# Nanobody mutations against the HPt domain of *Thiothrix eikelboomii*

An asparagine on a helix stood out at this site: of all the target residues touched by the starting nanobody, it alone was both packed against and hydrogen-bonded. Around it lay leucines, a serine, a phenylalanine and several basic residues, so the surface offered both greasy patches and positive charge. The target was the histidine-containing phosphotransfer (HPt) domain-containing protein from *Thiothrix eikelboomii*. Its structures with the binder, and every binding effect described here, were computed, not measured; whether any candidate truly binds is unknown.

Target sequence: MITNIEPMDGVNLEQGLRNTGDSVKVYTRLLANFFISCPDYHQQLQAAIQENKPEQIRRVIHKLYGVSELLGVELIARDCSFLLSNPQTQAENQLLMESKLSNLLLHLDRIYMQNQDKIQIWNKR

Starting nanobody, the first template: QVQLVETGGGLVQPGGSLRLSCTASGFTVSDNLMTWYRQAPGKQRELVAVILSGGGGTNYTDSVRGRFTISRDNTKNMVYLQMNSLKPEDTAVYYCNVPDTDSWGQGTQVTVSS

Numbering runs sequentially along each chain, so nanobody positions do not follow a standard antibody scheme. The asparagine is target Asn103. In the starting model, binder Leu33 and Leu52 packed against it and Ser53 hydrogen-bonded to it. At the edges, binder Asp31 formed a salt bridge with target Arg110, and binder Asp100 formed one with target Lys100 while lying close to the like-charged Asp79 of the target.

## L33I in CDR1

Binder Leu33 packed on target Ser99, Lys100 and Asn103. The first candidate replaced it with isoleucine, equally greasy and equal in size but branched differently. It was expected to be a much weaker binder than the template, which stayed unchanged. The model no longer settled on a trustworthy placement, so no new contacts can be described. The shape of the side chain, more than its greasiness, probably mattered here.

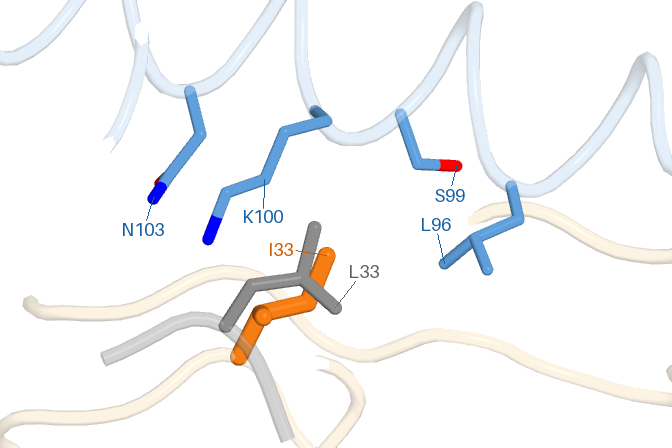
Close-up of L33I with target Leu96, Ser99, Lys100 and Asn103; the old side chain is gray, the new one orange and the target's residues blue. Here and below, any dashes link polar atoms that lie close in one sampled model; only those that persist from model to model count as bonds in the text.

## S30R in CDR1

Binder Ser30 sat at the rim of the interface, making only marginal contact with target Arg110. The mutation swapped this small polar residue for a long, positively charged one. Predicted affinity increased, and the candidate became the new template. Yet Arg30 made no more contact with Arg110 than the serine had, and two positive charges near each other would not normally attract. The contacts do not explain the gain.

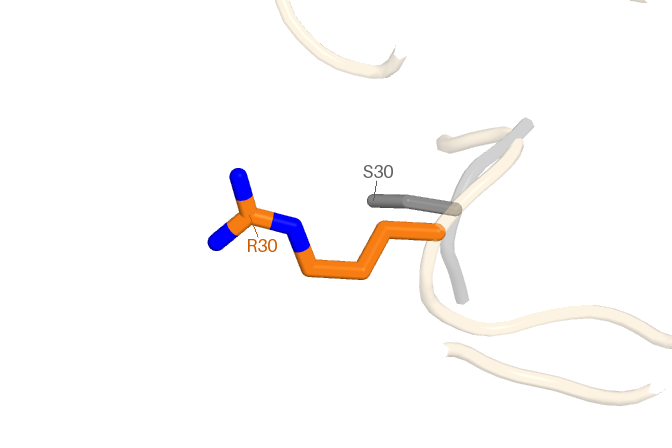
Close-up of S30R; no target residue is close enough to be drawn.

## L33A in CDR1

With Arg30 in place, binder Leu33 still packed on target Ser99, Lys100 and Asn103. This candidate cut the side chain back to alanine. The mutation was predicted to be very harmful, and the template was kept. No reliable placement emerged from the model. Alanine is nonpolar but much smaller, so the likely cause was lost packing surface.

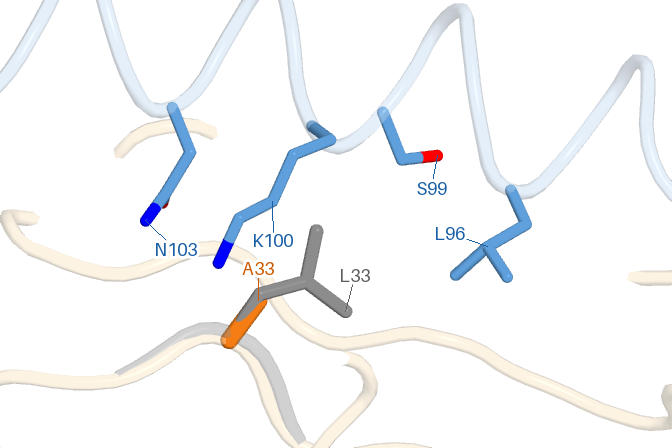
Close-up of L33A, laid onto the earlier design's pose, with target Leu96, Ser99, Lys100 and Asn103.

## L52D in CDR2

Binder Leu52 packed on target Ser99, Ser102, Asn103 and Leu106. The mutation put a shorter, negatively charged aspartate there. The candidate was expected to be a far weaker binder, and the template did not change. Its modelled position on the target could not be trusted. A charged group is a poor substitute for a greasy one beside a leucine such as Leu106, which may account for the loss.

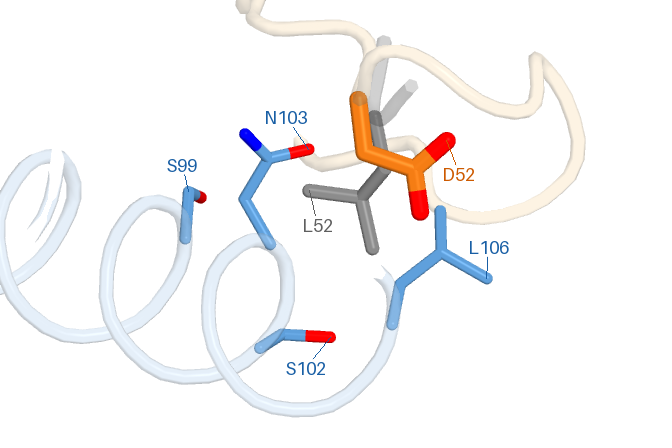
Close-up of L52D with target Ser99, Ser102, Asn103 and Leu106.

## G54Y in CDR2

Binder Gly54 has no side chain; its backbone hydrogen-bonded to target Arg110. The candidate introduced a large aromatic tyrosine. Predicted affinity was essentially unchanged, so the mutation was not carried forward. Tyr54 packed on target His107 and Arg110, but the salt bridge between binder Asp31 and Arg110 disappeared. The new packing may have roughly paid for the lost charge pairing.

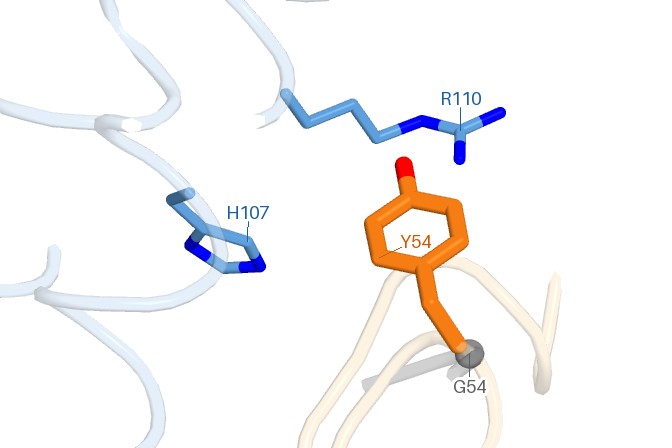
Close-up of G54Y with target His107 and Arg110.

## N59D in CDR2

Binder Asn59 packed on target Leu95. Aspartate has nearly the same size and shape, so this mutation mainly added a negative charge. It was predicted to be severely harmful, and the template stayed as it was. The model gave no dependable placement. Since little else differed, the charge beside a nonpolar leucine is the likeliest culprit.

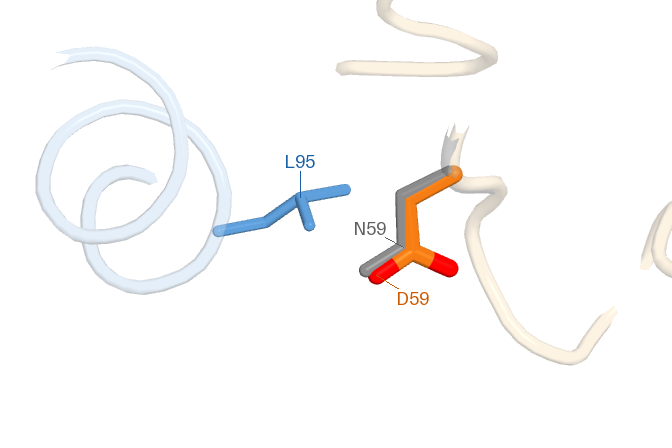
Close-up of N59D, laid onto the earlier design's pose, with target Leu95.

## V50H in CDR2

Binder Val50, small and greasy, packed on target Ser99. The candidate carried a histidine instead, which is larger and more polar. The change was predicted to be harmless, with no real gain or loss, and the template was retained. However, the nanobody now sat differently on the target, with His50 packing on Ile36. The result therefore says little about whether a histidine would suit the original spot beside Ser99.

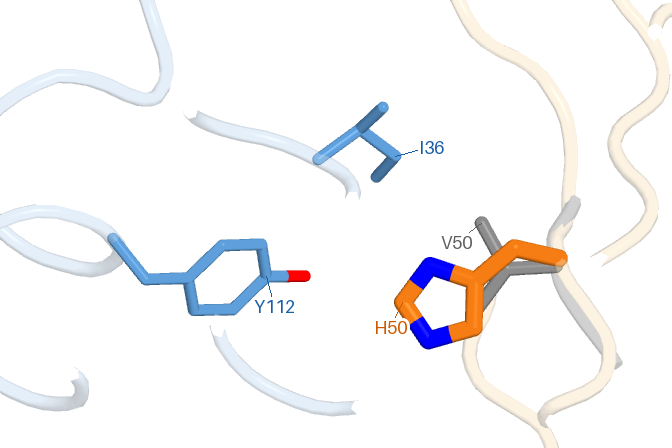
Close-up of V50H, with the old binder laid onto the new pose, and target Ile36 and Tyr112.

## T58A in CDR2 with D102N in CDR3

Neither binder Thr58 nor binder Asp102 had a steady contact with the target. This candidate trimmed the threonine to alanine and exchanged the aspartate for uncharged asparagine. Together the mutations were predicted to be helpful, and the pair was carried into the new template. Neither new residue touched the target steadily. Elsewhere, binder Asp31 gained packing on target Leu75, while Leu52 lost its contact with Leu106. Direct contacts do not explain the improvement, and nothing here shows which mutation was responsible.

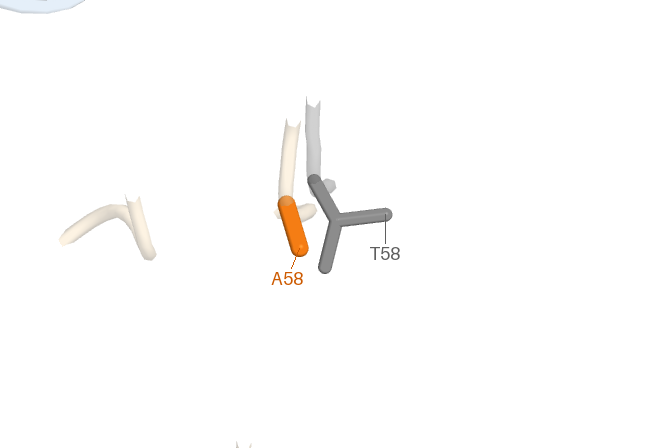
Close-up of T58A; no target residue is close enough to be drawn.

## L52F in CDR2

In the updated template, binder Leu52 packed on target Ser99, Ser102 and Asn103. The mutation kept the position greasy but made it larger and aromatic. The candidate was expected to bind far more weakly, and the template stood. No placement could be modelled with confidence. Phenylalanine's bulk was probably the difficulty, given that its nonpolar character matched that of leucine.

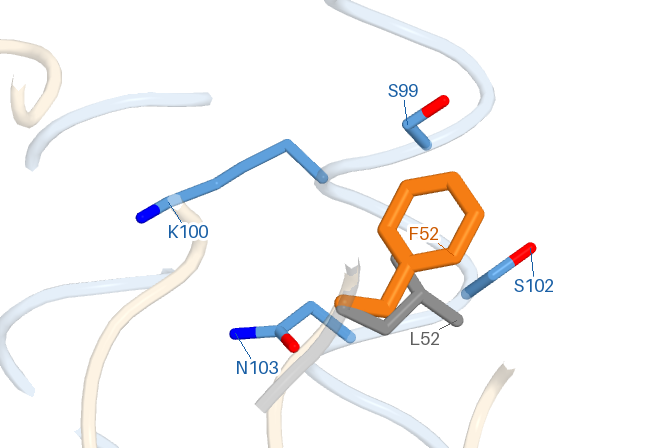
Close-up of L52F, laid onto the earlier design's pose, with target Ser99, Lys100, Ser102 and Asn103.

## G56L with N59V in CDR2

Binder Gly56 made only a fleeting contact with target Leu106, while Asn59 packed on target Leu95. The candidate placed greasy side chains at both positions. Predicted affinity decreased sharply, leaving the template unchanged. The model offered no convincing pose. Asn59 had already proved sensitive to N59D, but these two mutations were tested only together, so the blame cannot be divided between them.

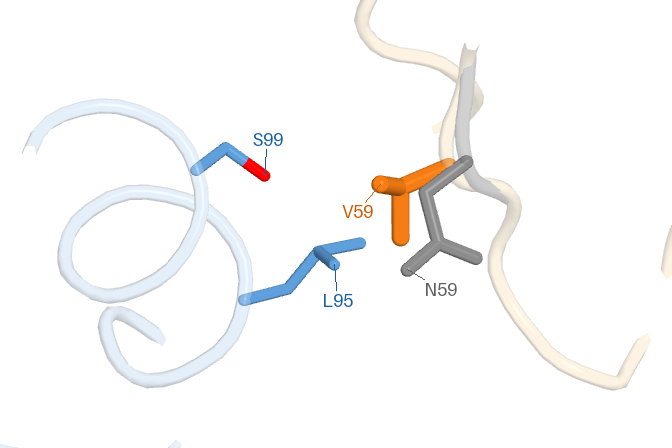
Close-up of N59V, laid onto the earlier design's pose, with target Leu95 and Ser99.

## L33Y in CDR1

Binder Leu33 was still packed on target Ser99, Lys100 and Asn103. Tyrosine brought a wider aromatic ring and a polar hydroxyl. The candidate was expected to be a much weaker binder, and the template was kept. Once more the modelled placement was unreliable. The larger side chain probably fitted poorly where leucine had packed, though the added polarity could also have contributed.

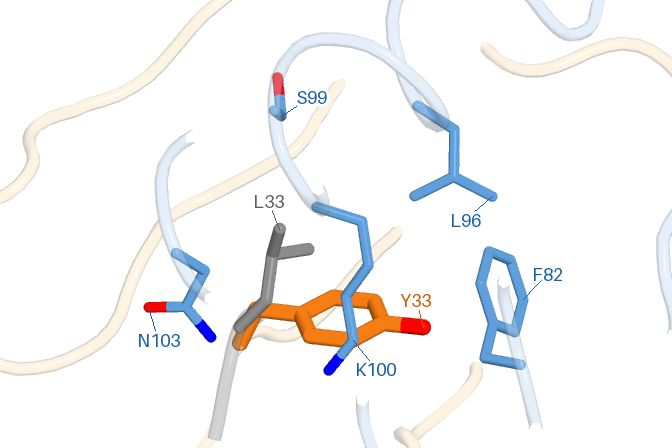
Close-up of L33Y with target Phe82, Leu96, Ser99, Lys100 and Asn103.

## P99N in CDR3

Binder Pro99 packed on target Phe82 and Leu96, two nonpolar residues. The mutation replaced it with polar asparagine. The candidate was expected to be a weaker binder, by a clear but not drastic margin, and was not adopted. Asn99 kept its packing on Phe82 but lost Leu96, which binder Asp100 now touched instead. Asp31 no longer packed on target Leu75, and Asp100 moved away from the like-charged Asp79. A polar side chain was probably a poorer match for this greasy patch.

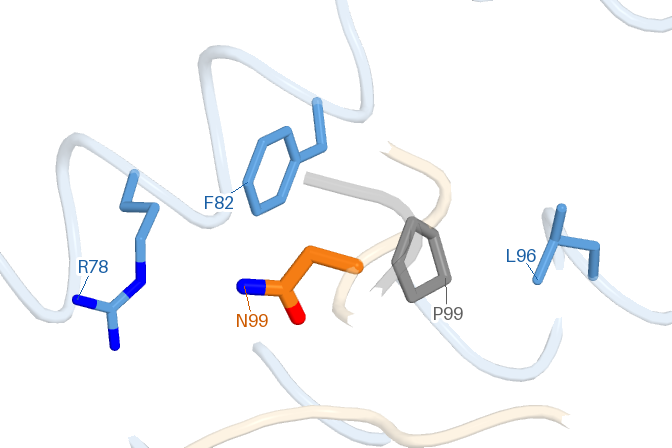
Close-up of P99N with target Arg78, Phe82 and Leu96.

## S53Q in CDR2

Binder Ser53 was small but busy: its backbone hydrogen-bonded to target Asn103, it made further hydrogen bonds to His107 and Arg110, and it packed on His107. Glutamine is also polar and uncharged, but longer. The mutation was predicted to be strongly harmful, and the template remained in place. The model found no pose worth trusting. Because polarity was preserved, the extra length is the more likely problem.

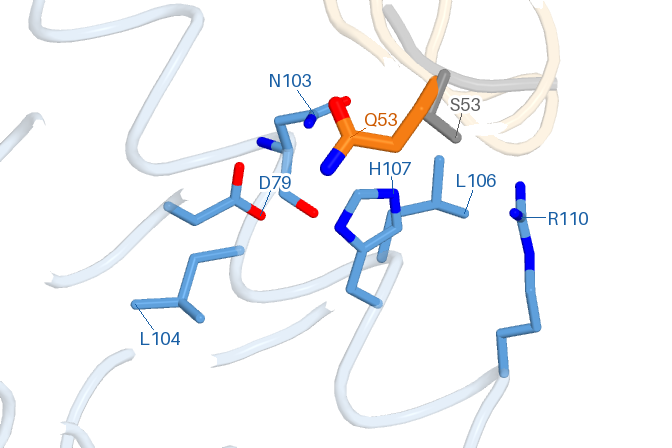
Close-up of S53Q, laid onto the earlier design's pose, with target Asp79, Asn103, Leu104, Leu106, His107 and Arg110.

## D31S in CDR1

Binder Asp31 packed on target Leu75 and held a salt bridge with target Arg110. Serine is smaller and carries no charge. Predicted affinity decreased by a large margin, and the template kept its aspartate. Ser31 made only slight contact with target Arg78 and His107. Losing the negative charge opposite Arg110 probably hurt, although G54Y had lost the same salt bridge without a net penalty while adding packing of its own.

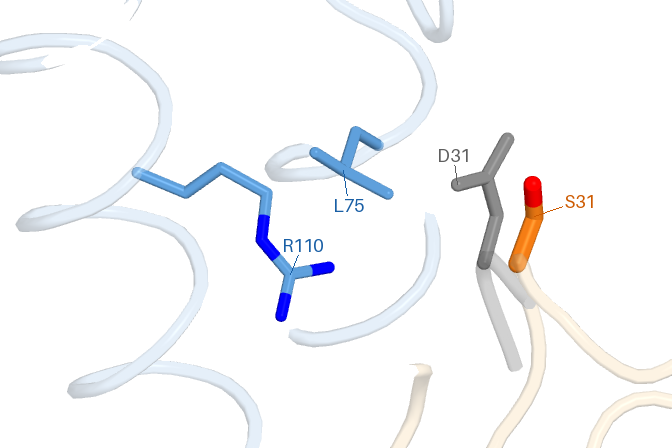
Close-up of D31S with target Leu75 and Arg110.

## N32H in CDR1

Binder Asn32, next to Asp31, had no steady contact with the target. The candidate exchanged it for histidine, which carries a larger, aromatic side chain. It was expected to be a stronger binder and became the new template. His32 packed on target Arg78, a residue the asparagine had not engaged. That added contact is a plausible source of the gain.

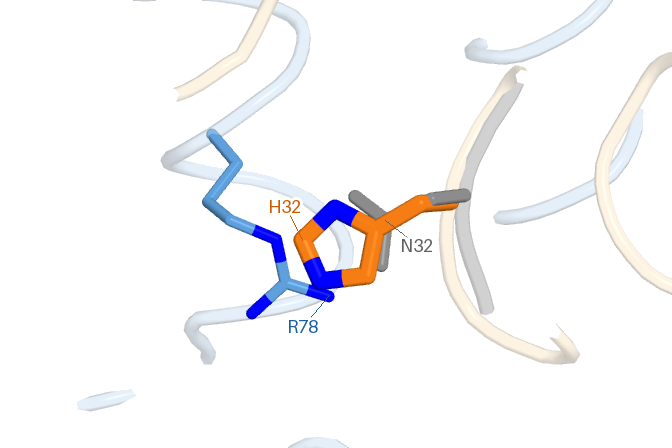
Close-up of N32H with target Arg78.

## G55F in CDR2 with D100Y in CDR3

Binder Gly55 only grazed target Leu106. Binder Asp100 did much more: it packed on target Arg78 and formed a salt bridge with Lys100, despite lying near the like-charged Asp79. The candidate put aromatic residues at both positions. The pair was predicted to be very harmful, so the template was not altered. No sound placement was obtained. Removing the partner of Lys100 may have contributed, but the effect of the new phenylalanine cannot be separated from it.

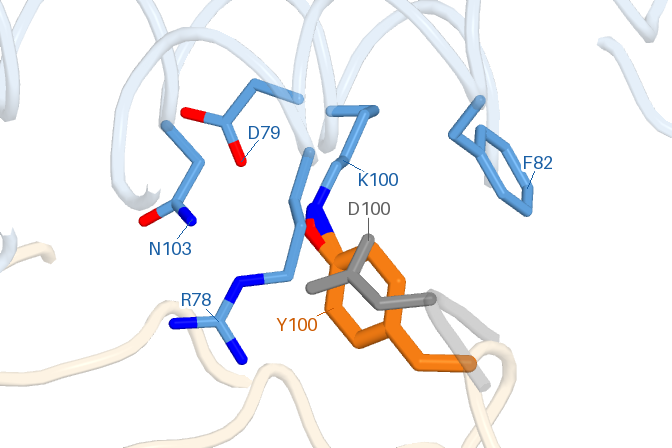
Close-up of D100Y with target Arg78, Asp79, Phe82, Lys100 and Asn103.

## L33P in CDR1 with L52E in CDR2

Both mutations fell on leucines that packed around target Asn103. Binder Leu33 also touched Ser99 and Lys100, and Leu52 also touched Ser99 and Ser102. Proline and negatively charged glutamate took their places. Predicted affinity dropped steeply, and the template was retained. The modelled complex lacked a credible arrangement. Each position had already resisted single mutations, but this pair does not reveal how much either change cost.

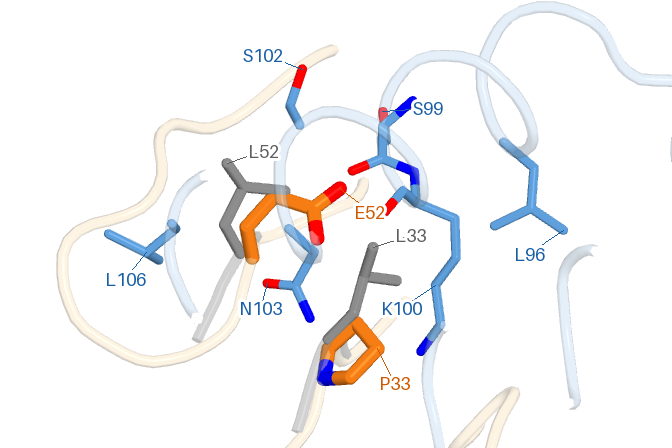
Close-up of L52E and L33P, laid onto the earlier design's pose, with target Leu96, Ser99, Lys100, Ser102, Asn103 and Leu106.

## P99F with D100Y in CDR3

In this template, binder Pro99 packed on target Phe82. Its neighbour Asp100 packed on Arg78, paired with Lys100 and lay near Asp79. The candidate made both positions aromatic. It was expected to be a far weaker binder, and the template held. The model again failed to commit to a placement. Loss of the negative charge near Lys100 is one possible cause, but P99F changed at the same time and may have been just as costly.

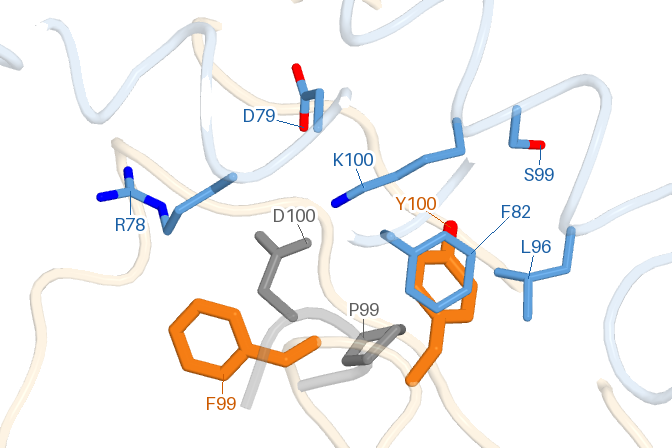
Close-up of D100Y and P99F, laid onto the earlier design's pose, with target Arg78, Asp79, Phe82, Leu96, Ser99 and Lys100.

## L52F in CDR2, with His32 present

This mutation returned to binder Leu52, now in the template containing His32. The leucine still packed on target Ser99, Ser102 and Asn103. Phenylalanine was again predicted to be highly harmful, and the template stayed unchanged. As before, no trustworthy pose was found. His32 had not made the position more accommodating, which fits the inference that the larger ring was unsuitable.

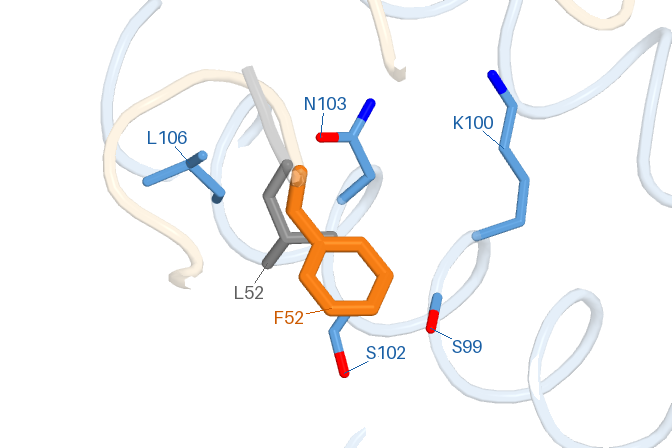
Close-up of L52F, laid onto the earlier design's pose, with target Ser99, Lys100, Ser102, Asn103 and Leu106.

## The overall best candidate

The best design was the template that had gained N32H. It carried four mutations relative to the start: S30R, N32H, T58A and D102N. It was expected to be a far stronger binder than the starting nanobody, and its modelled placement was confident.

Final sequence: QVQLVETGGGLVQPGGSLRLSCTASGFTVRDHLMTWYRQAPGKQRELVAVILSGGGGANYTDSVRGRFTISRDNTKNMVYLQMNSLKPEDTAVYYCNVPDTNSWGQGTQVTVSS

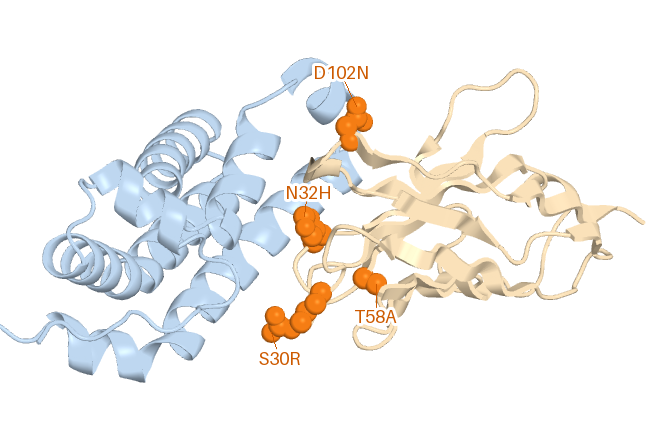
The whole final complex, with the target pale blue, the binder pale orange and the side chains that differ from the start shown as orange spheres.

## What this target wants from a binder

The predictions favor leucine at binder positions 33 and 52, against the target surface around Ser99 and Asn103. At 33, isoleucine, alanine and tyrosine each failed alone; at 52, aspartate and phenylalanine did. Greasiness alone was therefore not enough: size and shape seemed to matter too. Proline at 33 and glutamate at 52 were tested only together and also fared badly.

Close by, position 53 favored a small serine over the longer glutamine. Position 59 favored asparagine beside target Leu95: adding a charge was costly, while valine remains unresolved because it came with G56L. Proline at 99 suited the greasy patch at Phe82 better than asparagine did; phenylalanine there was never tested alone.

The basic residues called for acidic partners in particular places. Aspartate at 31, facing target Arg110, was clearly preferred to serine. Aspartate at 100, paired with target Lys100, looks worth keeping, but tyrosine there was tried only alongside other mutations. Negative charge was no general remedy, since aspartate failed at 52 and 59.

The edges had room for improvement. Histidine at 32 appeared useful for packing on target Arg78. Arginine at 30 was favored for reasons the contacts do not show, as was the combination of alanine at 58 and asparagine at 102. Position 54 tolerated tyrosine without benefit, and histidine at 50 shifted the pose, so it offers little guidance. Overall, the predictions favor preserving the leucine-centred core, keeping the acids opposite the basic residues, avoiding bulk or charge in the packed positions, and looking for gains around the rim.